The target is a SufBD core domain protein from Hyphomicrobiales, part of the SUF system that assembles iron-sulfur clusters. The site consists of beta strands with neighbouring helices and loops.

Target sequence: MFVSLAGEGTQAAISGASLLAGKQHGDTTLSIVHAAPGSQSREMFKAVVDESARAVFQGKITVDQVAQKTDARMMARALLLSPDAEADAKPELEIFADDVQCGHGATTGTLDEQLKFYLQARGIPPKEAEALLIQAFVGEAMDGIAHEGLRAALEAATAAWLAARN

The starting design is a 74-residue minibinder: MRVEVPPNFDPGQMQILVFKAPDLDDPDEKLVVLLIEADPDDPDGNVTITVFRLDPDGNVDVQVLDGNSVTLRL

Here is the predicted structure of the unmutated complex.
Amino acid sequence: MFVSLAGEGTQAAISGASLLAGKQHGDTTLSIVHAAPGSQSREMFKAVVDESARAVFQGKITVDQVAQKTDARMMARALLLSPDAEADAKPELEIFADDVQCGHGATTGTLDEQLKFYLQARGIPPKEAEALLIQAFVGEAMDGIAHEGLRAALEAATAAWLAARN
Amino acid sequence: MRVEVPPNFDPGQMQILVFKAPDLDDPDEKLVVLLIEADPDDPDGNVTITVFRLDPDGNVDVQVLDGNSVTLRL
Repeated sequence: MFVSLAGEGTQAAISGASLLAGKQHGDTTLSIVHAAPGSQSREMFKAVVDESARAVFQGKITVDQVAQKTDARMMARALLLSPDAEADAKPELEIFADDVQCGHGATTGTLDEQLKFYLQARGIPPKEAEALLIQAFVGEAMDGIAHEGLRAALEAATAAWLAARN
Repeated sequence: MRVEVPPNFDPGQMQILVFKAPDLDDPDEKLVVLLIEADPDDPDGNVTITVFRLDPDGNVDVQVLDGNSVTLRL
């Protein structure tokens, strides 16, 4: 995936979610180039990783010399559903300008067992409680979608994937 | 902007990508969503990319592509 911010003061937001299970290997490579002054980019990538699957996120931010005042932020978050699941984040910066702000972070976690137990205490079956928490995690990547019909279609696709994985 | 799917996208994997950017010809935000799925009946590198775009009237335009790449203009 390659993105170039060539206009002065442009803003771009890119988010995504990868859903993996079995022995699947998911590689997300993002290259973002700031080629004009005063541009802003925000990236948030999520991975749900089950069974023996592995997710790799490689993010590269390039800031050209002319792209002063660049503000870039990149975040990778992974939810591991199995002890054998793996997630790696590998950020890379290539900065040729000196008046810039670039930030990146990566987190890896598991389901909040206290929230899962709380849902079960309210009468929600264990599998349904898990699906609700996974859907909430994935749903954060869709927060930028104001169109209700499109968001509902994507939520339905996520629910179908969760149901099919067993 | 260019999105490429690796030749070895595993069957049963799903990816959702959300892109938002200002439109130079229209001050309203542009939104493009990709749903990337591998065909479970053809595991040898066939990928379906479903592209969702909001049109100026607020309707969702849907385009389905078989292939490993798509180029988007925002």

Every structure here is computed, and every binding outcome is inferred from those models rather than measured. All mutations are in the binder, each made on the working design, the best so far.

How would you describe the impact of V18→R on binding? Strongly negative, most likely. V18, in the binder's second strand, pairs its backbone with target S15 and rests against target I145. With arginine, no reliable pose emerges, probably because a long, charged side chain suits this nonpolar spot poorly.

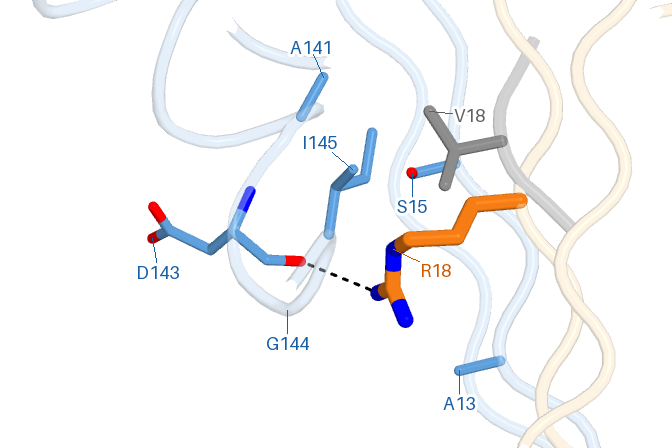
V18→R, with the old side chain gray, the new one orange, and target residues including S15 and I145 blue. Dashes in these pictures mark polar contacts in a single prediction; a bond that most other predictions lack is treated as absent in the text.

Does D23→S raise, lower or preserve binding? It is predicted to preserve it. Neither aspartate nor serine holds a lasting contact with the target from this loop, so the charge seems unimportant in this pose. The starting design stays.

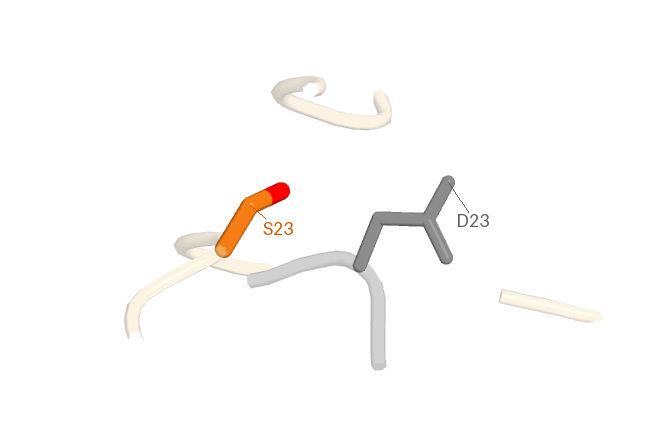
D23→S, with the old binder laid onto the new pose and no target residue nearby.

What does L24→D do to the strength of the complex? Nothing notable, in the model. Leucine in this loop has no settled partner and aspartate only grazes target Q11, so little is lost or gained. Leucine stays.

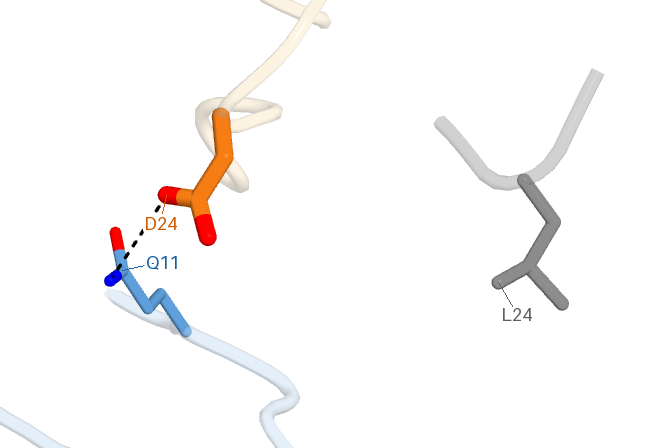
L24→D near target Q11, with the old binder laid onto the new pose.

What's the verdict on V33→W? Unfavourable, with far weaker predicted binding. From the third strand, valine nestles against target I145, L150 and L154. The tryptophan mutant cannot be placed with confidence, suggesting that its ring, though hydrophobic, is too bulky for this patch.

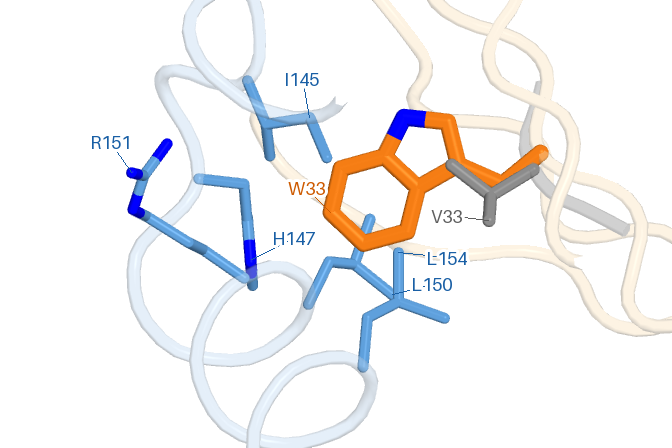
V33→W with target I145, L150 and L154.

How would you describe the impact of V18→P? Very negative, most likely, and the modelled pose becomes uncertain. Proline lacks the backbone NH used in strand pairing, so it probably disrupts valine's link to target S15. Together with the arginine mutant, this suggests a need for both a regular backbone and a compact nonpolar side chain.

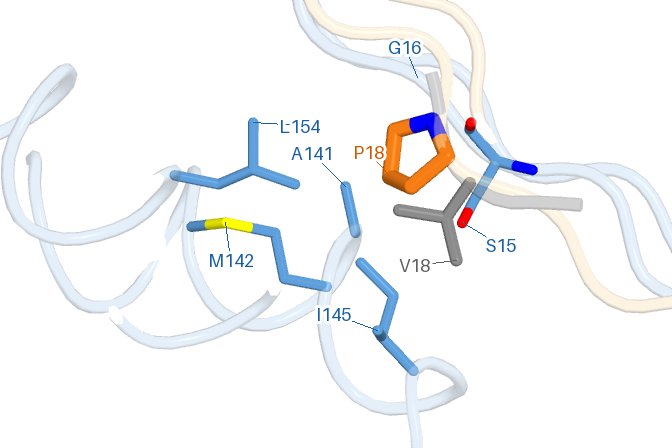
V18→P with target S15, G16 and I145.

Does P11→Y raise, lower or preserve binding? Preserves it, by prediction. Either loop residue hydrogen-bonds to target Q24 through its backbone, which may be why the side chain matters little. Binder D10 loses its bond to the target H25 backbone at no evident cost. Proline is retained.

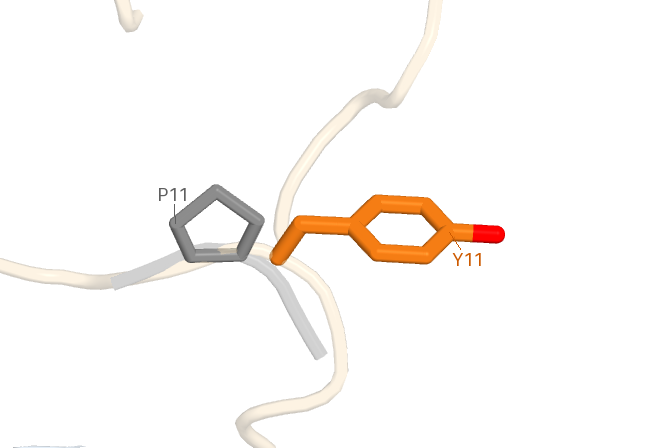
P11→Y, with no target residue close enough to be drawn.

What does L17→G do to the strength of the complex? It is predicted to weaken it greatly. Leucine reaches from the second strand to target M1 and F45, whereas glycine leaves no dependable pose. Losing that hydrophobic side chain and loosening the strand could both contribute.

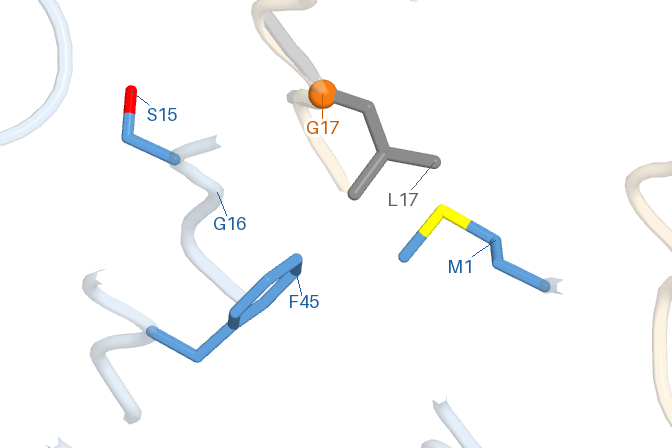
L17→G with target M1, S15, G16 and F45.

What's the verdict on A21→S? Neutral, with computed binding about the same. Alanine in the second strand just brushes target Q11, while serine hydrogen-bonds to that residue's backbone. The bond may merely repay the cost of taking a hydroxyl out of water, and the mutation is not kept.

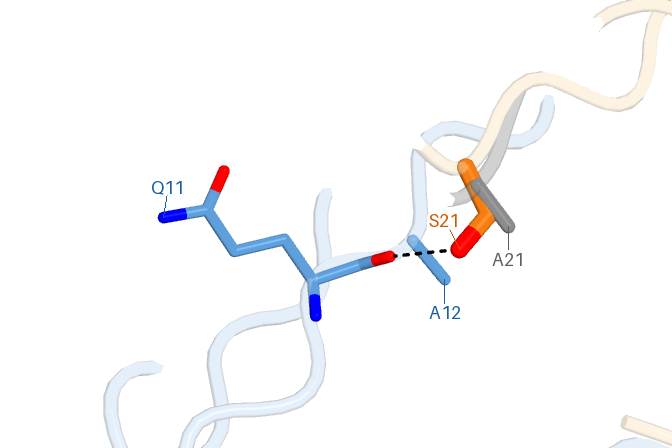
A21→S with target Q11 and A12.

How would you describe the impact of P22→S? Strongly positive, most likely. Proline, at the end of the second strand, scarcely meets target Q11, but serine forms a backbone-to-backbone hydrogen bond with it. Restoring the backbone NH plausibly lets the strand pairing extend. Elsewhere, binder M1, V5 and Q13 gain packing against target I14, M1 and Q24, respectively. This mutant becomes the working design.

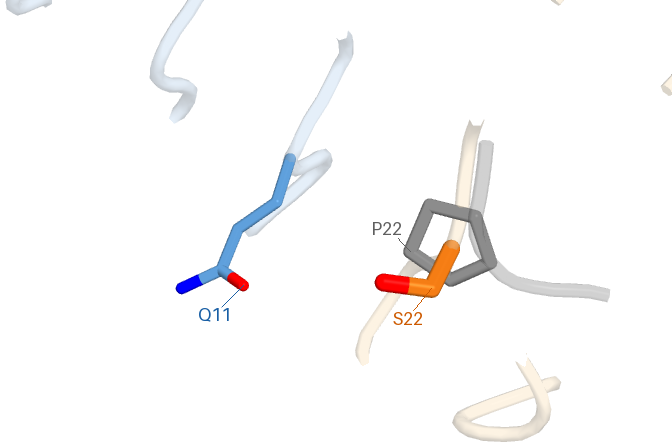
P22→S with target Q11.

Does M14→L raise, lower or preserve binding? It is expected to preserve it. Methionine in the second strand pairs with the target L19 backbone and contacts target L19, A157, T158 and W161. Leucine keeps the pairing and the L19 and W161 contacts, which apparently suffice. Methionine stays.

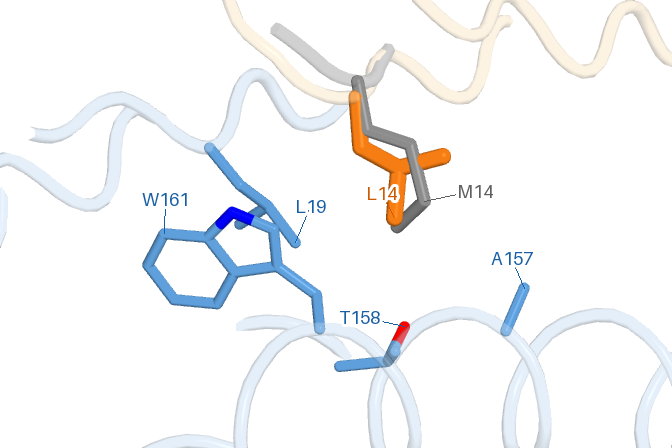
M14→L with target L19, A157, T158 and W161.

What does L17→I do to the strength of the complex? Weakens it, in the model. Leucine now only skims target M1, S15, G16 and F45, while isoleucine packs against M1 and F45, so local contacts do not explain the decline. Its branching near the backbone may shift the pose: binder A21 gains contact with target A12, but the losses include binder R2's pairing with target S4 and binder M1's contact with target I14. Leucine stays.

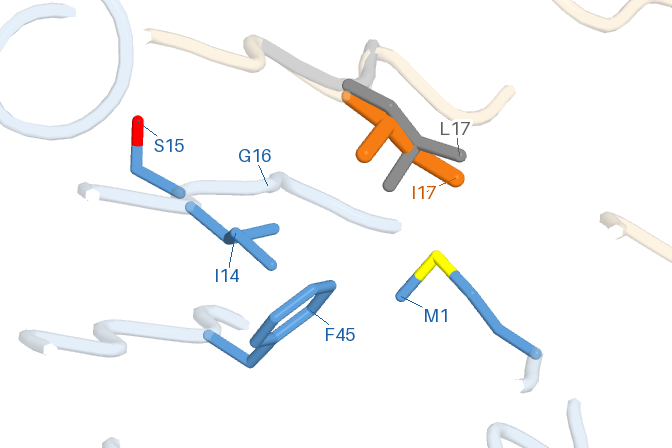
L17→I with target M1, S15, G16 and F45.

What's the verdict on N46→D? Favourable: predicted binding improves. Neither residue keeps a contact with the target from this loop. Binder Q13 gains packing against target A21, but the contacts do not show why a negative charge here helps. The mutation joins P22→S in the working design.

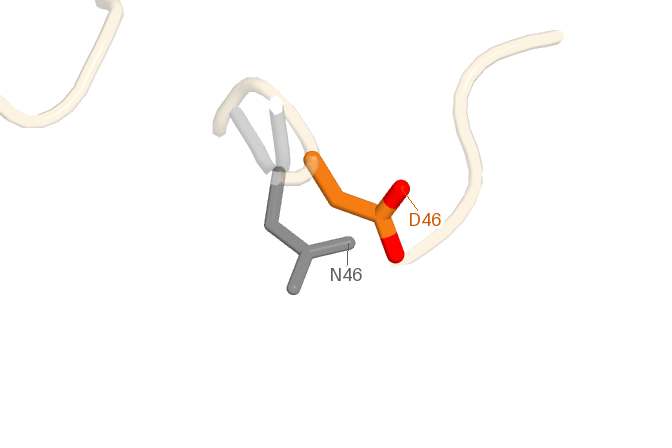
N46→D, with no target residue close enough to be drawn.

How would you describe the impact of D23→S on this working design? Negative, most likely. Aspartate now lies against target G7 and T10. Serine keeps only T10, and binder Q13 loses its contact with target A21. The earlier neutral mutation probably costs something now because the loop has engaged the target, and it is dropped.

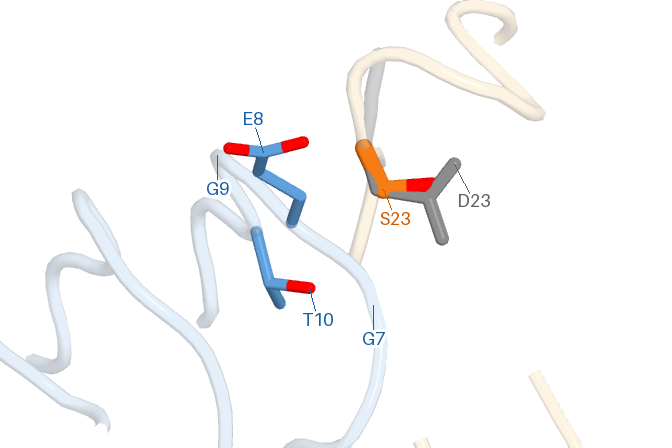
D23→S with target G7, E8, G9 and T10.

Does L24→D raise, lower or preserve binding here? Lowers it, by prediction. Leucine now pairs with the target E8 backbone and leans on target E8 and G9. Aspartate keeps the pairing but loses G9 and puts a negative charge beside E8, so repulsion is a likely cause. Contacts also shift elsewhere, with binder D10 losing its pairing with target D27. Leucine remains.

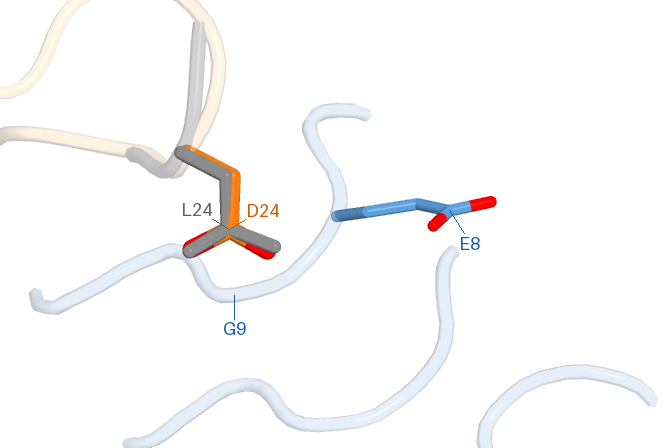
L24→D with target E8 and G9.

What does L31→H do to the strength of the complex? It is computed to weaken it. Leucine in the third strand covers target I145, while histidine instead contacts target A146 and hydrogen-bonds to its backbone. That polar bond seems a poor trade for hydrophobic packing, although other shifts, including lost pairing between binder Q13 and target L19, may contribute. The mutant is set aside.

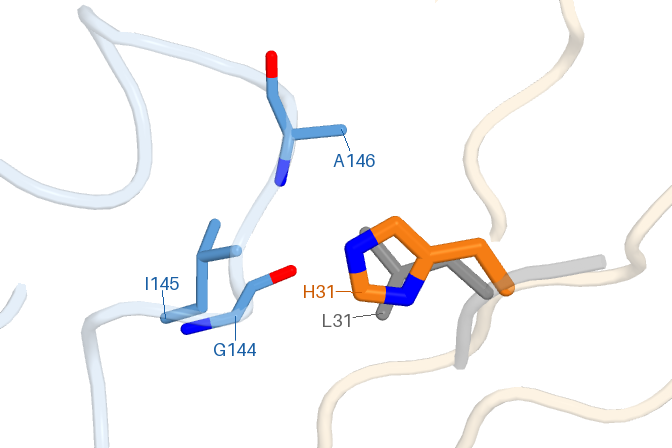
L31→H with target G144, I145 and A146.

What's the verdict on V3→K? Unfavourable, with much weaker predicted binding. Valine in the first strand touches target M1 and V3, and lysine retains only M1. Binder R2 and E4 also lose their backbone bonds to target S4 and F2, suggesting that a charge on this nonpolar face unsettles the strand pairing. Valine stays.

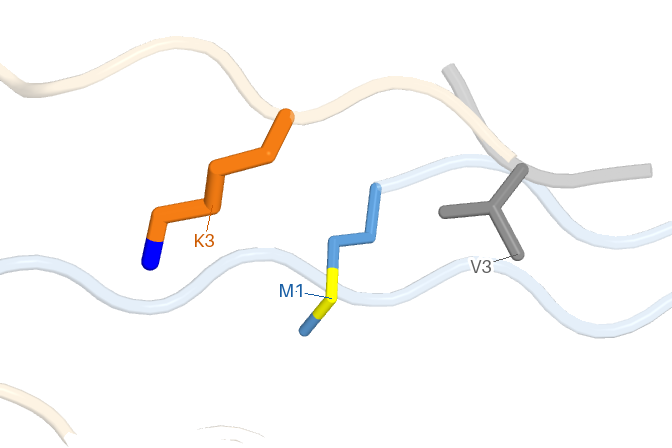
V3→K near target M1, with the old binder laid onto the new pose.

How would you describe the impact of P6→Y? Negligible, most likely. Proline in this loop hardly reaches target M1, whereas tyrosine settles against target F2. Binder D10 and P11 gain bonds to target H25 and Q24, while binder D10 and Q13 lose pairing with target D27 and L19. These changes may cancel, and the mutation is not kept.

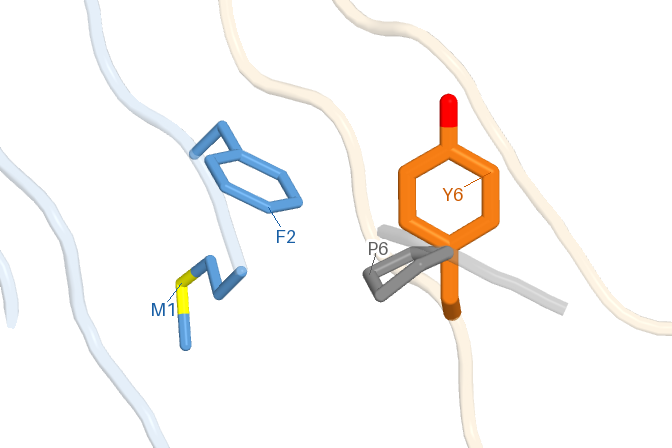
P6→Y with target M1 and F2.

The best design overall carries P22→S/N46→D. It has a confidently modelled interface and is predicted to bind far better than the start.

Final sequence: MRVEVPPNFDPGQMQILVFKASDLDDPDEKLVVLLIEADPDDPDGDVTITVFRLDPDGNVDVQVLDGNSVTLRL

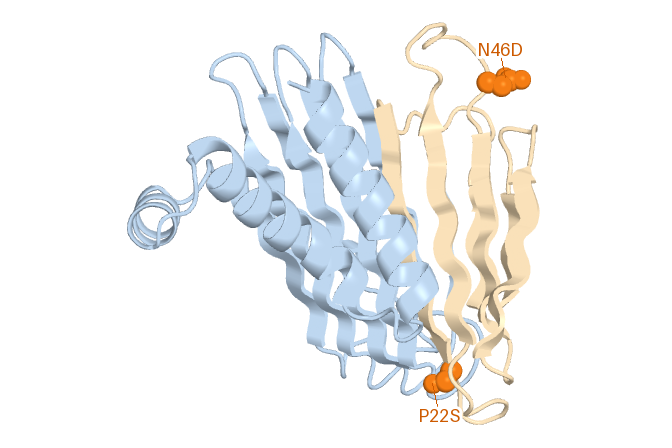
The final complex, with the target pale blue, the binder pale orange and the P22→S/N46→D side chains as orange spheres.

So what does this target want from a binder? The predictions favour backbone pairing along two binder strands: R2 and E4 with target S4 and F2, and M14, I16, V18, K20 and S22 with the target strand from L19 back to Q11. Proline is disfavoured at binder positions 18 and 22, probably because it interrupts that pairing.

They also favour nonpolar side chains of the appropriate shape: binder V3 against target M1 and V3, L17 against target F45, and V18, L31 and V33 around target I145. Either methionine or leucine serves at binder position 14. Once the adjoining loop meets the target, binder D23 and L24 are preferred, and D46 helps for reasons that remain unclear. The models argue against positive charge at binder positions 3 and 18, glycine or isoleucine at 17, histidine at 31, a bulky ring at 33, and an acidic side chain at 24, beside target E8.